Researcher: This site on interleukin-4 from notothenioid fish mixes flexible, oily methionines and an aromatic ring with charged and polar side chains. How does a binder cover the greasy part while accommodating its polar neighbours?

The target sequence is MKNFNTQYLMVLMMIEMVYSAPHSKNLMKQIREETVNLLESKNMILHMFVPMTTITDCPRNVFCLAEKALKMPNNTEFLNFTDKLARQLSQYNQNHSFPCTLNTNEKIKLVKLLKDLKDCADKMCNLQ

The starting design, a 64-residue minibinder, is MIKEPLDEKEKEYLDIYLESLENKGKPFTEKSEKLFKEFLKWYRKNKDKDPNEIIMKAMKIFNQ

The two are predicted to dock like this:
């Protein structure tokens, strides 16, 4: 059977698709861009609350915290609004595992989380 | 025009609605005023609800 190379090639192509998917720097740029897009939409959902503290000094686990916070609300419209950002954060966190635990006793507005997240993404991108 | 006295939180909800209309290129109309007054009547009886539920109710009312 000469078709084993086809399966092997498909696995290699999937490996290359994962490695040619946004590099961590490119993915962080996509996270920044989507964060800005949501902020600029001025959607009323930006005034909803998420279980998150005010971010200071951009801790290394901030993107883990953000992913968890965006997935916590049990609200279809909220989840649809933030879905692309949450998927980008999930992809980033799979390759940059910094474990985190949300403090569910504090809440901030989504708009505050996104502004803080943008600032942290800007620092990671080293914008010039 | 909303001429009733509004408390601080009610002013915040009005500002949120006005911002949303402006971003959609929509004016504040007589319909918008009626929808905000409908929300206000509900809100004054439901101040103890989760703030996220209040925003979702506002969105449902304003998108009628």
């Amino acid at each position: 059977m000469k078709n084993f190379n086809t399966q092997y090639l498909m696995v290699l192509m999937m490996i290359e698709m994962v490695y040619s998917a946004p590099h961590s720097k490119n993915l962080m740029k996509q996270i920044r861009e989507e964060t800005v897009n949501l902020l600029e939409s001025k959607n009323m959902i930006l005034h909803m609350f998420v279980p998150m503290t005010t971010i200071t000094d951009c801790p290394r686990n901030v993107f883990c915290l953000a992913e968890k916070a965006l997935k916590m609300p049990n609200n279809t419209e909220f989840l649809n609004f933030t879905d692309k950002l949450a998927r980008q954060l999930s992809q980033y966190n799979q390759n940059h595992s910094f474990p985190c635990t949300l403090n569910t006793n504090e809440k901030i507005k989504l708009v505050k989380l996104l502004k803080d997240l943008k600032d942290c993404a800007d620092k990671m991108c080293n914008l010039q | 025009m909303i001429k009733e006295p509004l408390d601080e939180k009610e002013k915040e909800y009005l500002d949120i609605y006005l911002e949303s209309l402006e971003n959609k290129g929509k004016p504040f109309t007589e319909k918008s005023e009626k929808l905000f007054k409908e929300f206000l009547k509900w809100y004054r009886k439901n101040k103890d609800k989760d703030p996220n539920e209040i925003i979702m109710k506002a969105m449902k009312i304003f998108n009628q």

Modeller: Every structure and binding effect here is computed, not measured. The binder's first helix lies against the target's Lys42, Met44 and His47 and forms a salt bridge to Lys109. Its third helix covers the target's Met44, Ile45, Met48 and Phe49, reaching Asn75 and Glu77. Each variant is compared with its parent, the best design so far.

Researcher: In the binder's third helix, Ile55 touches the target's Met48, Met59 its Met44 and Ile45, and Phe62 its Met44. Assume I55V, M59F and F62W are introduced. Is binding predicted to drop?

Modeller: Yes, it is predicted to drop, so the parent stays. Val55 and Trp62 keep their partners, but Phe59 misses Ile45, and the binder's Glu19 loses a salt bridge to the target's Lys42. A rigid ring may fit worse than methionine, though no replacement is tested separately.

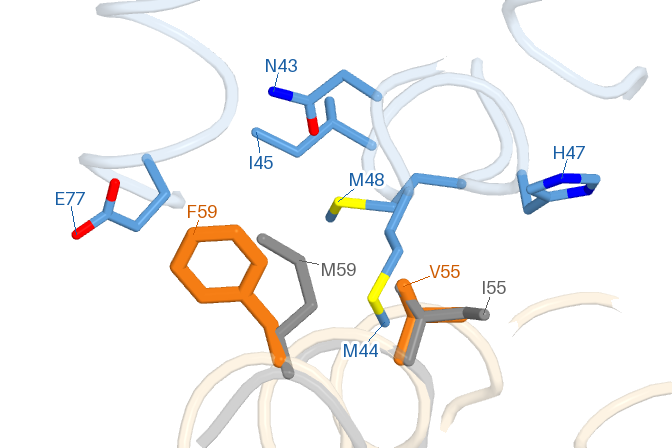
M59F and I55V near the target's Met44, Ile45 and Met48, with old side chains gray, new ones orange and target residues blue. Here and below, any dashes link polar atoms that lie close in one sampled model; the text counts only contacts that most of the models share.

Researcher: Does I55M alone, replacing the isoleucine against the target's Met48, weaken predicted binding?

Modeller: No, it strengthens it in the model, and this variant becomes the parent. Met55 still lies against Met48, and its longer, unbranched chain probably moulds better to that surface. The binder's Glu19 again loses its salt bridge, which therefore seems dispensable.

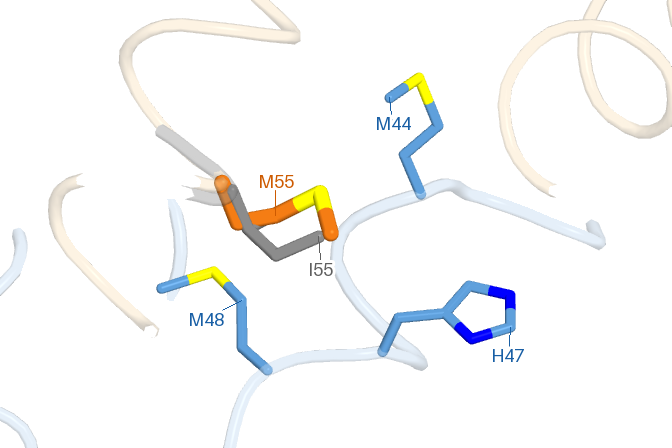
I55M beside the target's Met44, His47 and Met48.

Researcher: The binder's Ser20 and Phe62 touch the target's Met44, while Met55 touches its Met48. Is the S20T, M55A, F62Y variant predicted to be a stronger or weaker binder than the parent?

Modeller: Much weaker, with no reliable bound arrangement predicted. Alanine removes most of an oily side chain, a plausible cause, but either of the other replacements could contribute.

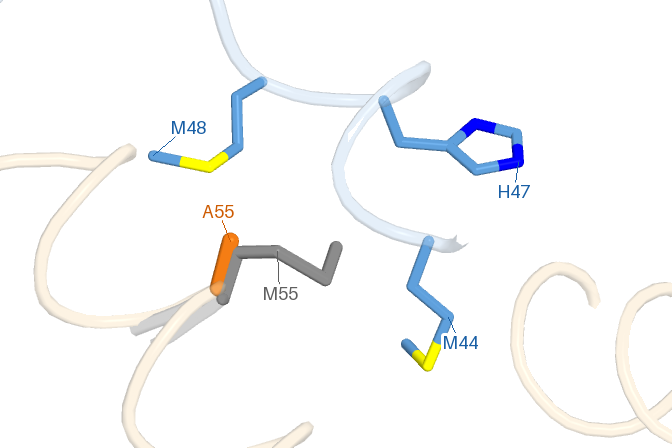
M55A with the target's Met44, His47 and Met48.

Researcher: In the parent, Met56 rests on the target's Met48 and Asn75. Assess whether the M56Q variant is likely to gain or lose affinity.

Modeller: Likely neither; predicted affinity holds, and the parent is kept. Gln56 gives up that packing and hydrogen-bonds to Asn75. Where oily and polar surfaces meet, one interaction may compensate for the other.

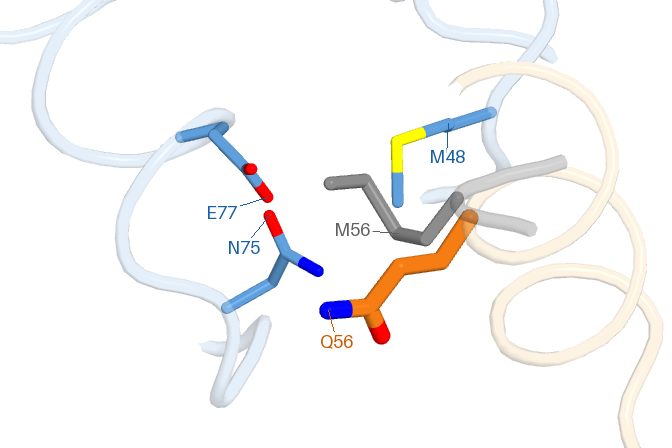
M56Q near the target's Met48, Asn75 and Glu77.

Researcher: The binder's Ile16 sits against the target's Met44 and His47, Pro51 against its Phe49, and Phe62 against its Met44. With I16E, P51G and F62A, is binding predicted to fall?

Modeller: Yes, steeply, and the model cannot place the binder with confidence. Together these put a charge against methionine, loosen the third helix and remove a ring. Each could plausibly hurt, but their shares are unknown.

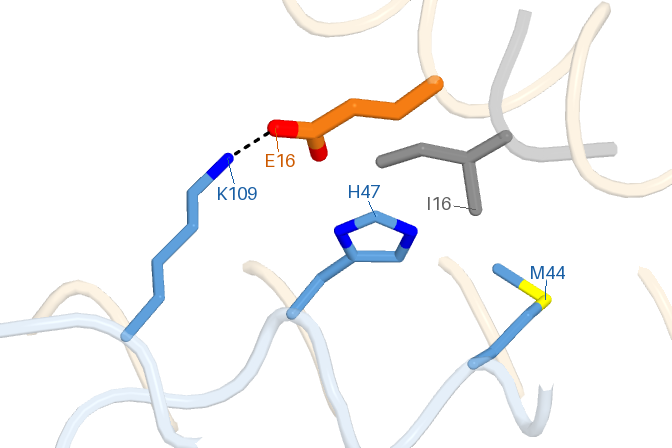
I16E with the target's Met44, His47 and Lys109.

Researcher: Lys37, in the binder's second helix, has no lasting target contact. Met55 touches the target's Met48, and Met56 its Met48 and Asn75. Do K37E, M55F and M56L weaken predicted binding?

Modeller: Yes, they weaken it greatly in the model. Glu37 stays clear of the target, Phe55 meets Met44, His47 and Met48, and Leu56 adds Glu77. More contact need not mean better fit: the ring may crowd the interface, although this variant cannot isolate it.

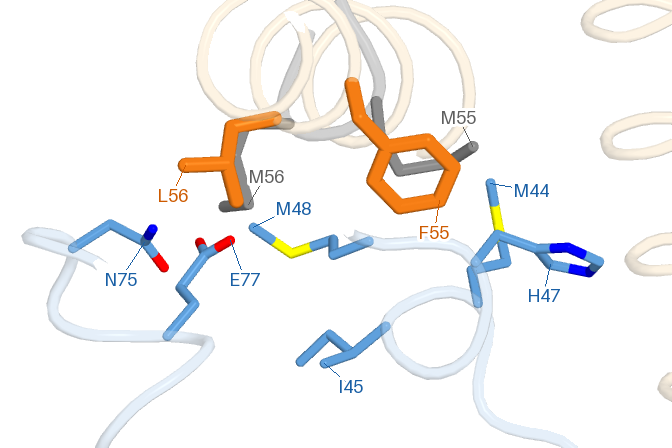
M55F and M56L among the target's Met44, His47, Met48, Asn75 and Glu77.

Researcher: The binder's Asn23 lies against the target's Lys42, Met55 against its Met48, and Met59 against its Met44 and Ile45. Is the N23Y, M55V, M59W variant predicted to bind more strongly or more weakly?

Modeller: Far more weakly. Tyr23 adds the target's Ser41 and Val55 keeps Met48, but Trp59 only grazes Met44. The binder also loses Ser20's contact with Met44 and Glu19's hydrogen bond to the target's His47. The combination perhaps unseats both contacting helices.

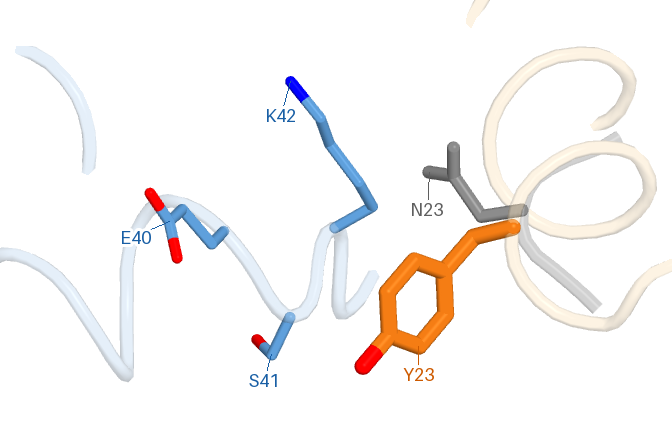
N23Y near the target's Glu40, Ser41 and Lys42.

Researcher: Take N23Q alone, changing that first-helix asparagine against the target's Lys42. Is affinity likely to be gained or lost?

Modeller: Neither; it is expected to hold, so Asn23 stays. Gln23 reaches the target's Ser41 as well as Lys42, suggesting room for a longer amide but no benefit from it.

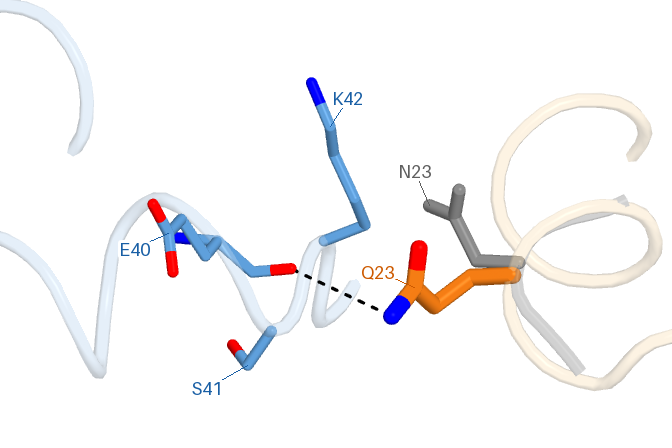
N23Q beside the target's Glu40, Ser41 and Lys42.

Researcher: The binder's loop residues Lys47 and Gln64 make no persistent target contact, while Met56 touches the target's Met48 and Asn75. Assume K47P, M56I and Q64R are introduced. Is binding predicted to drop?

Modeller: No, it is predicted to rise, and all three carry forward. Ile56 keeps both partners and adds the target's Glu77, while Pro47 and Arg64 remain off the interface. Isoleucine may fit more snugly, or proline may steady its loop; the credit cannot be divided.

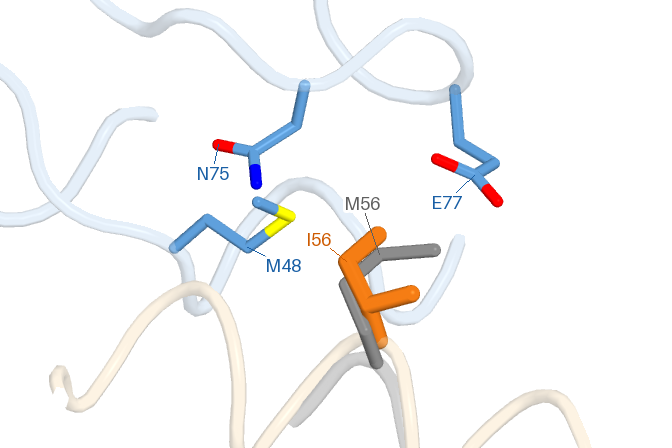
M56I with the target's Met48, Asn75 and Glu77.

Researcher: Does N23D, at the binder's contact with the target's Lys42, weaken predicted binding?

Modeller: Yes, it does, and the parent stands. Asp23 touches Lys42 without forming a salt bridge, and the binder's Ile56 loses the target's Glu77. A neutral amide seems to suit this position better, despite the nearby positive charge.

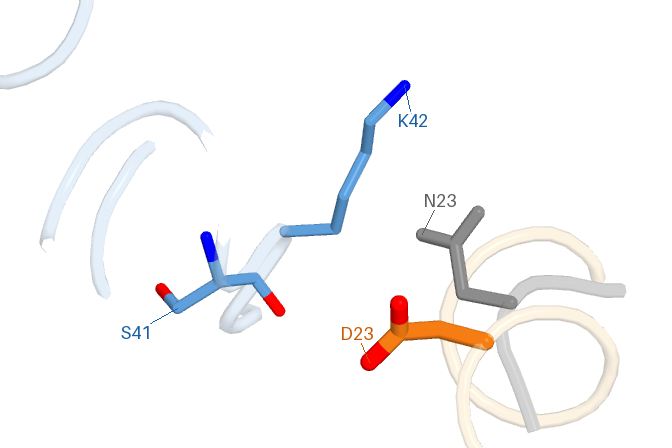
N23D next to the target's Ser41 and Lys42.

Researcher: The binder's Asn52 nestles against the target's Met48 and Phe49 and hydrogen-bonds to the Phe49 backbone. Is the N52Y variant a stronger or weaker binder in the model?

Modeller: Much weaker, and no dependable complex is predicted. Tyrosine is probably too large to sit where the small amide meets the backbone.

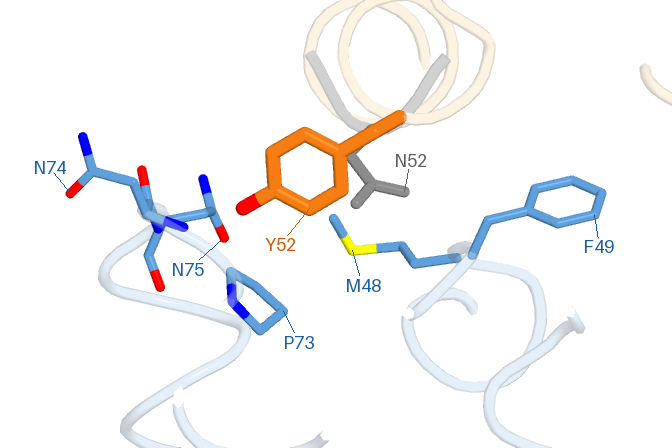
N52Y near the target's Met48, Phe49, Pro73 and Asn75.

Researcher: Ser20, in the binder's first helix, touches the target's Met44. Assess whether the S20D variant is likely to gain or lose affinity.

Modeller: It is predicted to gain affinity and becomes the parent. Asp20 touches the same methionine and forms no new salt bridge, so the contacts leave the gain unexplained.

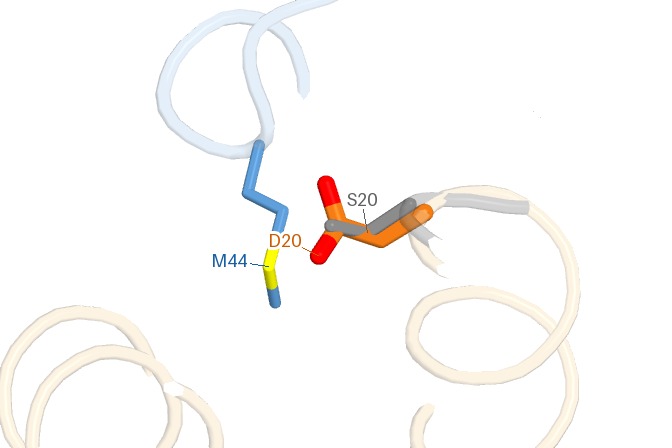
S20D beside the target's Met44.

Researcher: The binder's Glu12 forms a salt bridge with the target's Lys109, Ile56 touches its Met48, Asn75 and Glu77, and Phe62 its Met44. With E12Q, I56M and F62Y, is binding predicted to decline?

Modeller: Yes, a decline is predicted. Neutral Gln12 lets go of the target, Met56 retains only Asn75, and Tyr62 stays on Met44. Either the lost charge pair or the reduced packing could account for it.

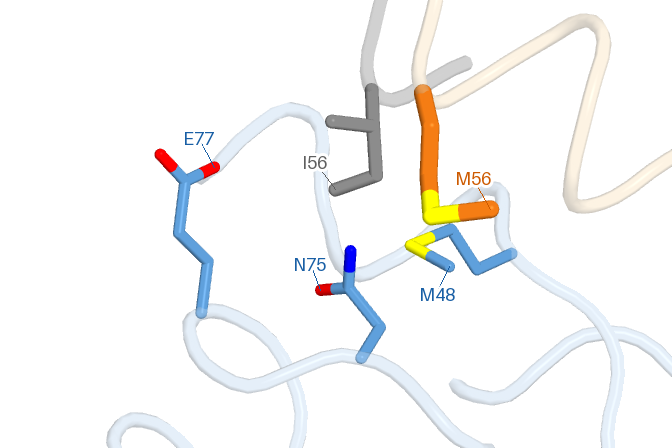
I56M with the target's Met48, Asn75 and Glu77.

Researcher: In this parent, Met55 spans the target's Met44 and Met48. Does M55F by itself weaken predicted binding?

Modeller: Yes, severely. Phe55 adds the target's His47, but the binder's Ile56 loses Glu77. With the replacement now isolated, the likely reading is that a rigid ring displaces the helix where methionine bends to fit.

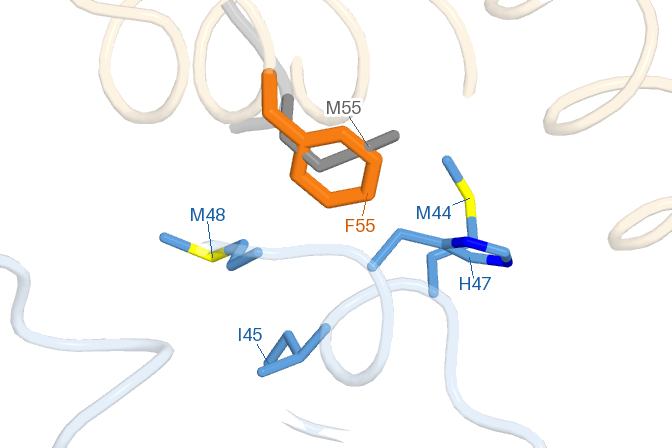
M55F among the target's Met44, Ile45, His47 and Met48.

Researcher: In the binder's third helix, Glu53 just brushes the target's Asn75 and Lys60 its Glu77, while Ile56 touches both and Met48. Is the E53W, I56M, K60Q variant predicted to be stronger or weaker than the parent?

Modeller: Weaker. Trp53 and Gln60 make no sustained contact, and Met56 again keeps only Asn75. That repetition points toward isoleucine at 56, though other replacements accompany each reversal.

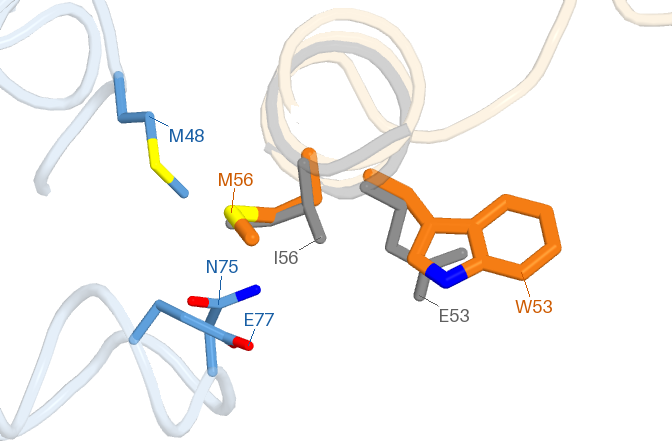
I56M and E53W near the target's Met48, Asn75 and Glu77.

Researcher: The binder's Asp20 lies against the target's Met44. Is the D20N variant likely to gain or lose affinity?

Modeller: Likely neither; predicted affinity is about level, and Asp20 is retained. Asn20 keeps the contact, suggesting that their shared size and shape matter more than charge.

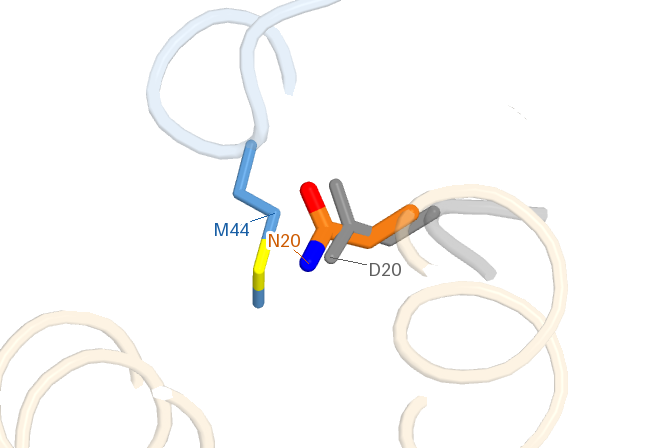
D20N next to the target's Met44.

Researcher: Assume N52F replaces the binder's asparagine that touches the target's Met48 and Phe49 and bonds to the Phe49 backbone. Is binding predicted to drop?

Modeller: Yes, it is predicted to drop sharply. Phe52 abandons Phe49 and the hydrogen bond, settling against the target's Met48, Pro73, Asn75 and Phe78. The binder's Asn23 gains a hydrogen bond to the target's Lys42 backbone and Met59 reaches Met48, while Ile56 loses Glu77. The new contacts apparently cannot replace the amide's anchoring.

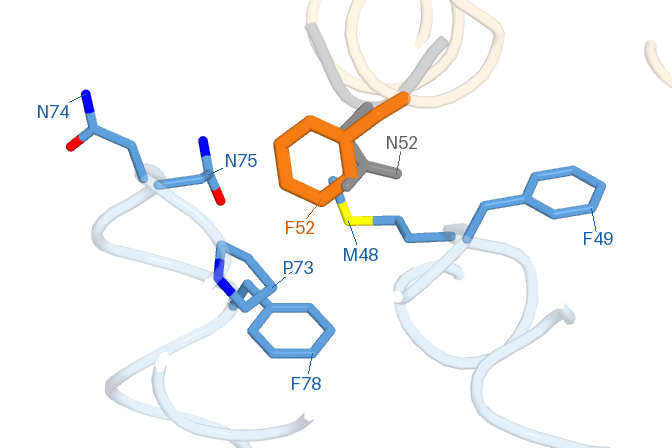
N52F among the target's Met48, Phe49, Pro73, Asn75 and Phe78.

Researcher: Which design is best overall?

Modeller: The one carrying S20D, K47P, I55M, M56I and Q64R. It is predicted to bind far better than the start, with a confidently modelled interface.

Its sequence is MIKEPLDEKEKEYLDIYLEDLENKGKPFTEKSEKLFKEFLKWYRKNPDKDPNEIMIKAMKIFNR

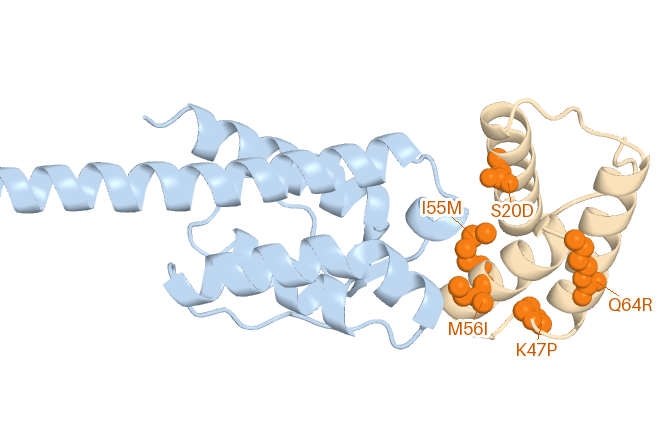
The final complex, with the target pale blue, the binder pale orange and side chains that differ from the start as orange spheres.

Researcher: So what does this target want from a binder?

Modeller: The predictions favor close-fitting aliphatic side chains over the target's Met44 and Met48: flexible methionine at binder position 55 and, less certainly, isoleucine at 56, where glutamine also matches methionine. They favor Asn52 for its hydrogen bond to the target's Phe49 backbone, aspartate or asparagine at 20, and a neutral amide at 23.

The best design also keeps Ile16, Met59 and Phe62 on the target's Met44, Pro51 on its Phe49, and Glu12 paired with its Lys109. These are changed only in combinations, so their individual worth is uncertain. Its Glu19 hydrogen-bonds to the target's His47.

The predictions argue against aromatic rings at binder positions 52 and 55 and aspartate at 23, and more tentatively against large rings at 59 or stripping away the oily side chains. Here they favor fit and a well-placed hydrogen bond over added bulk.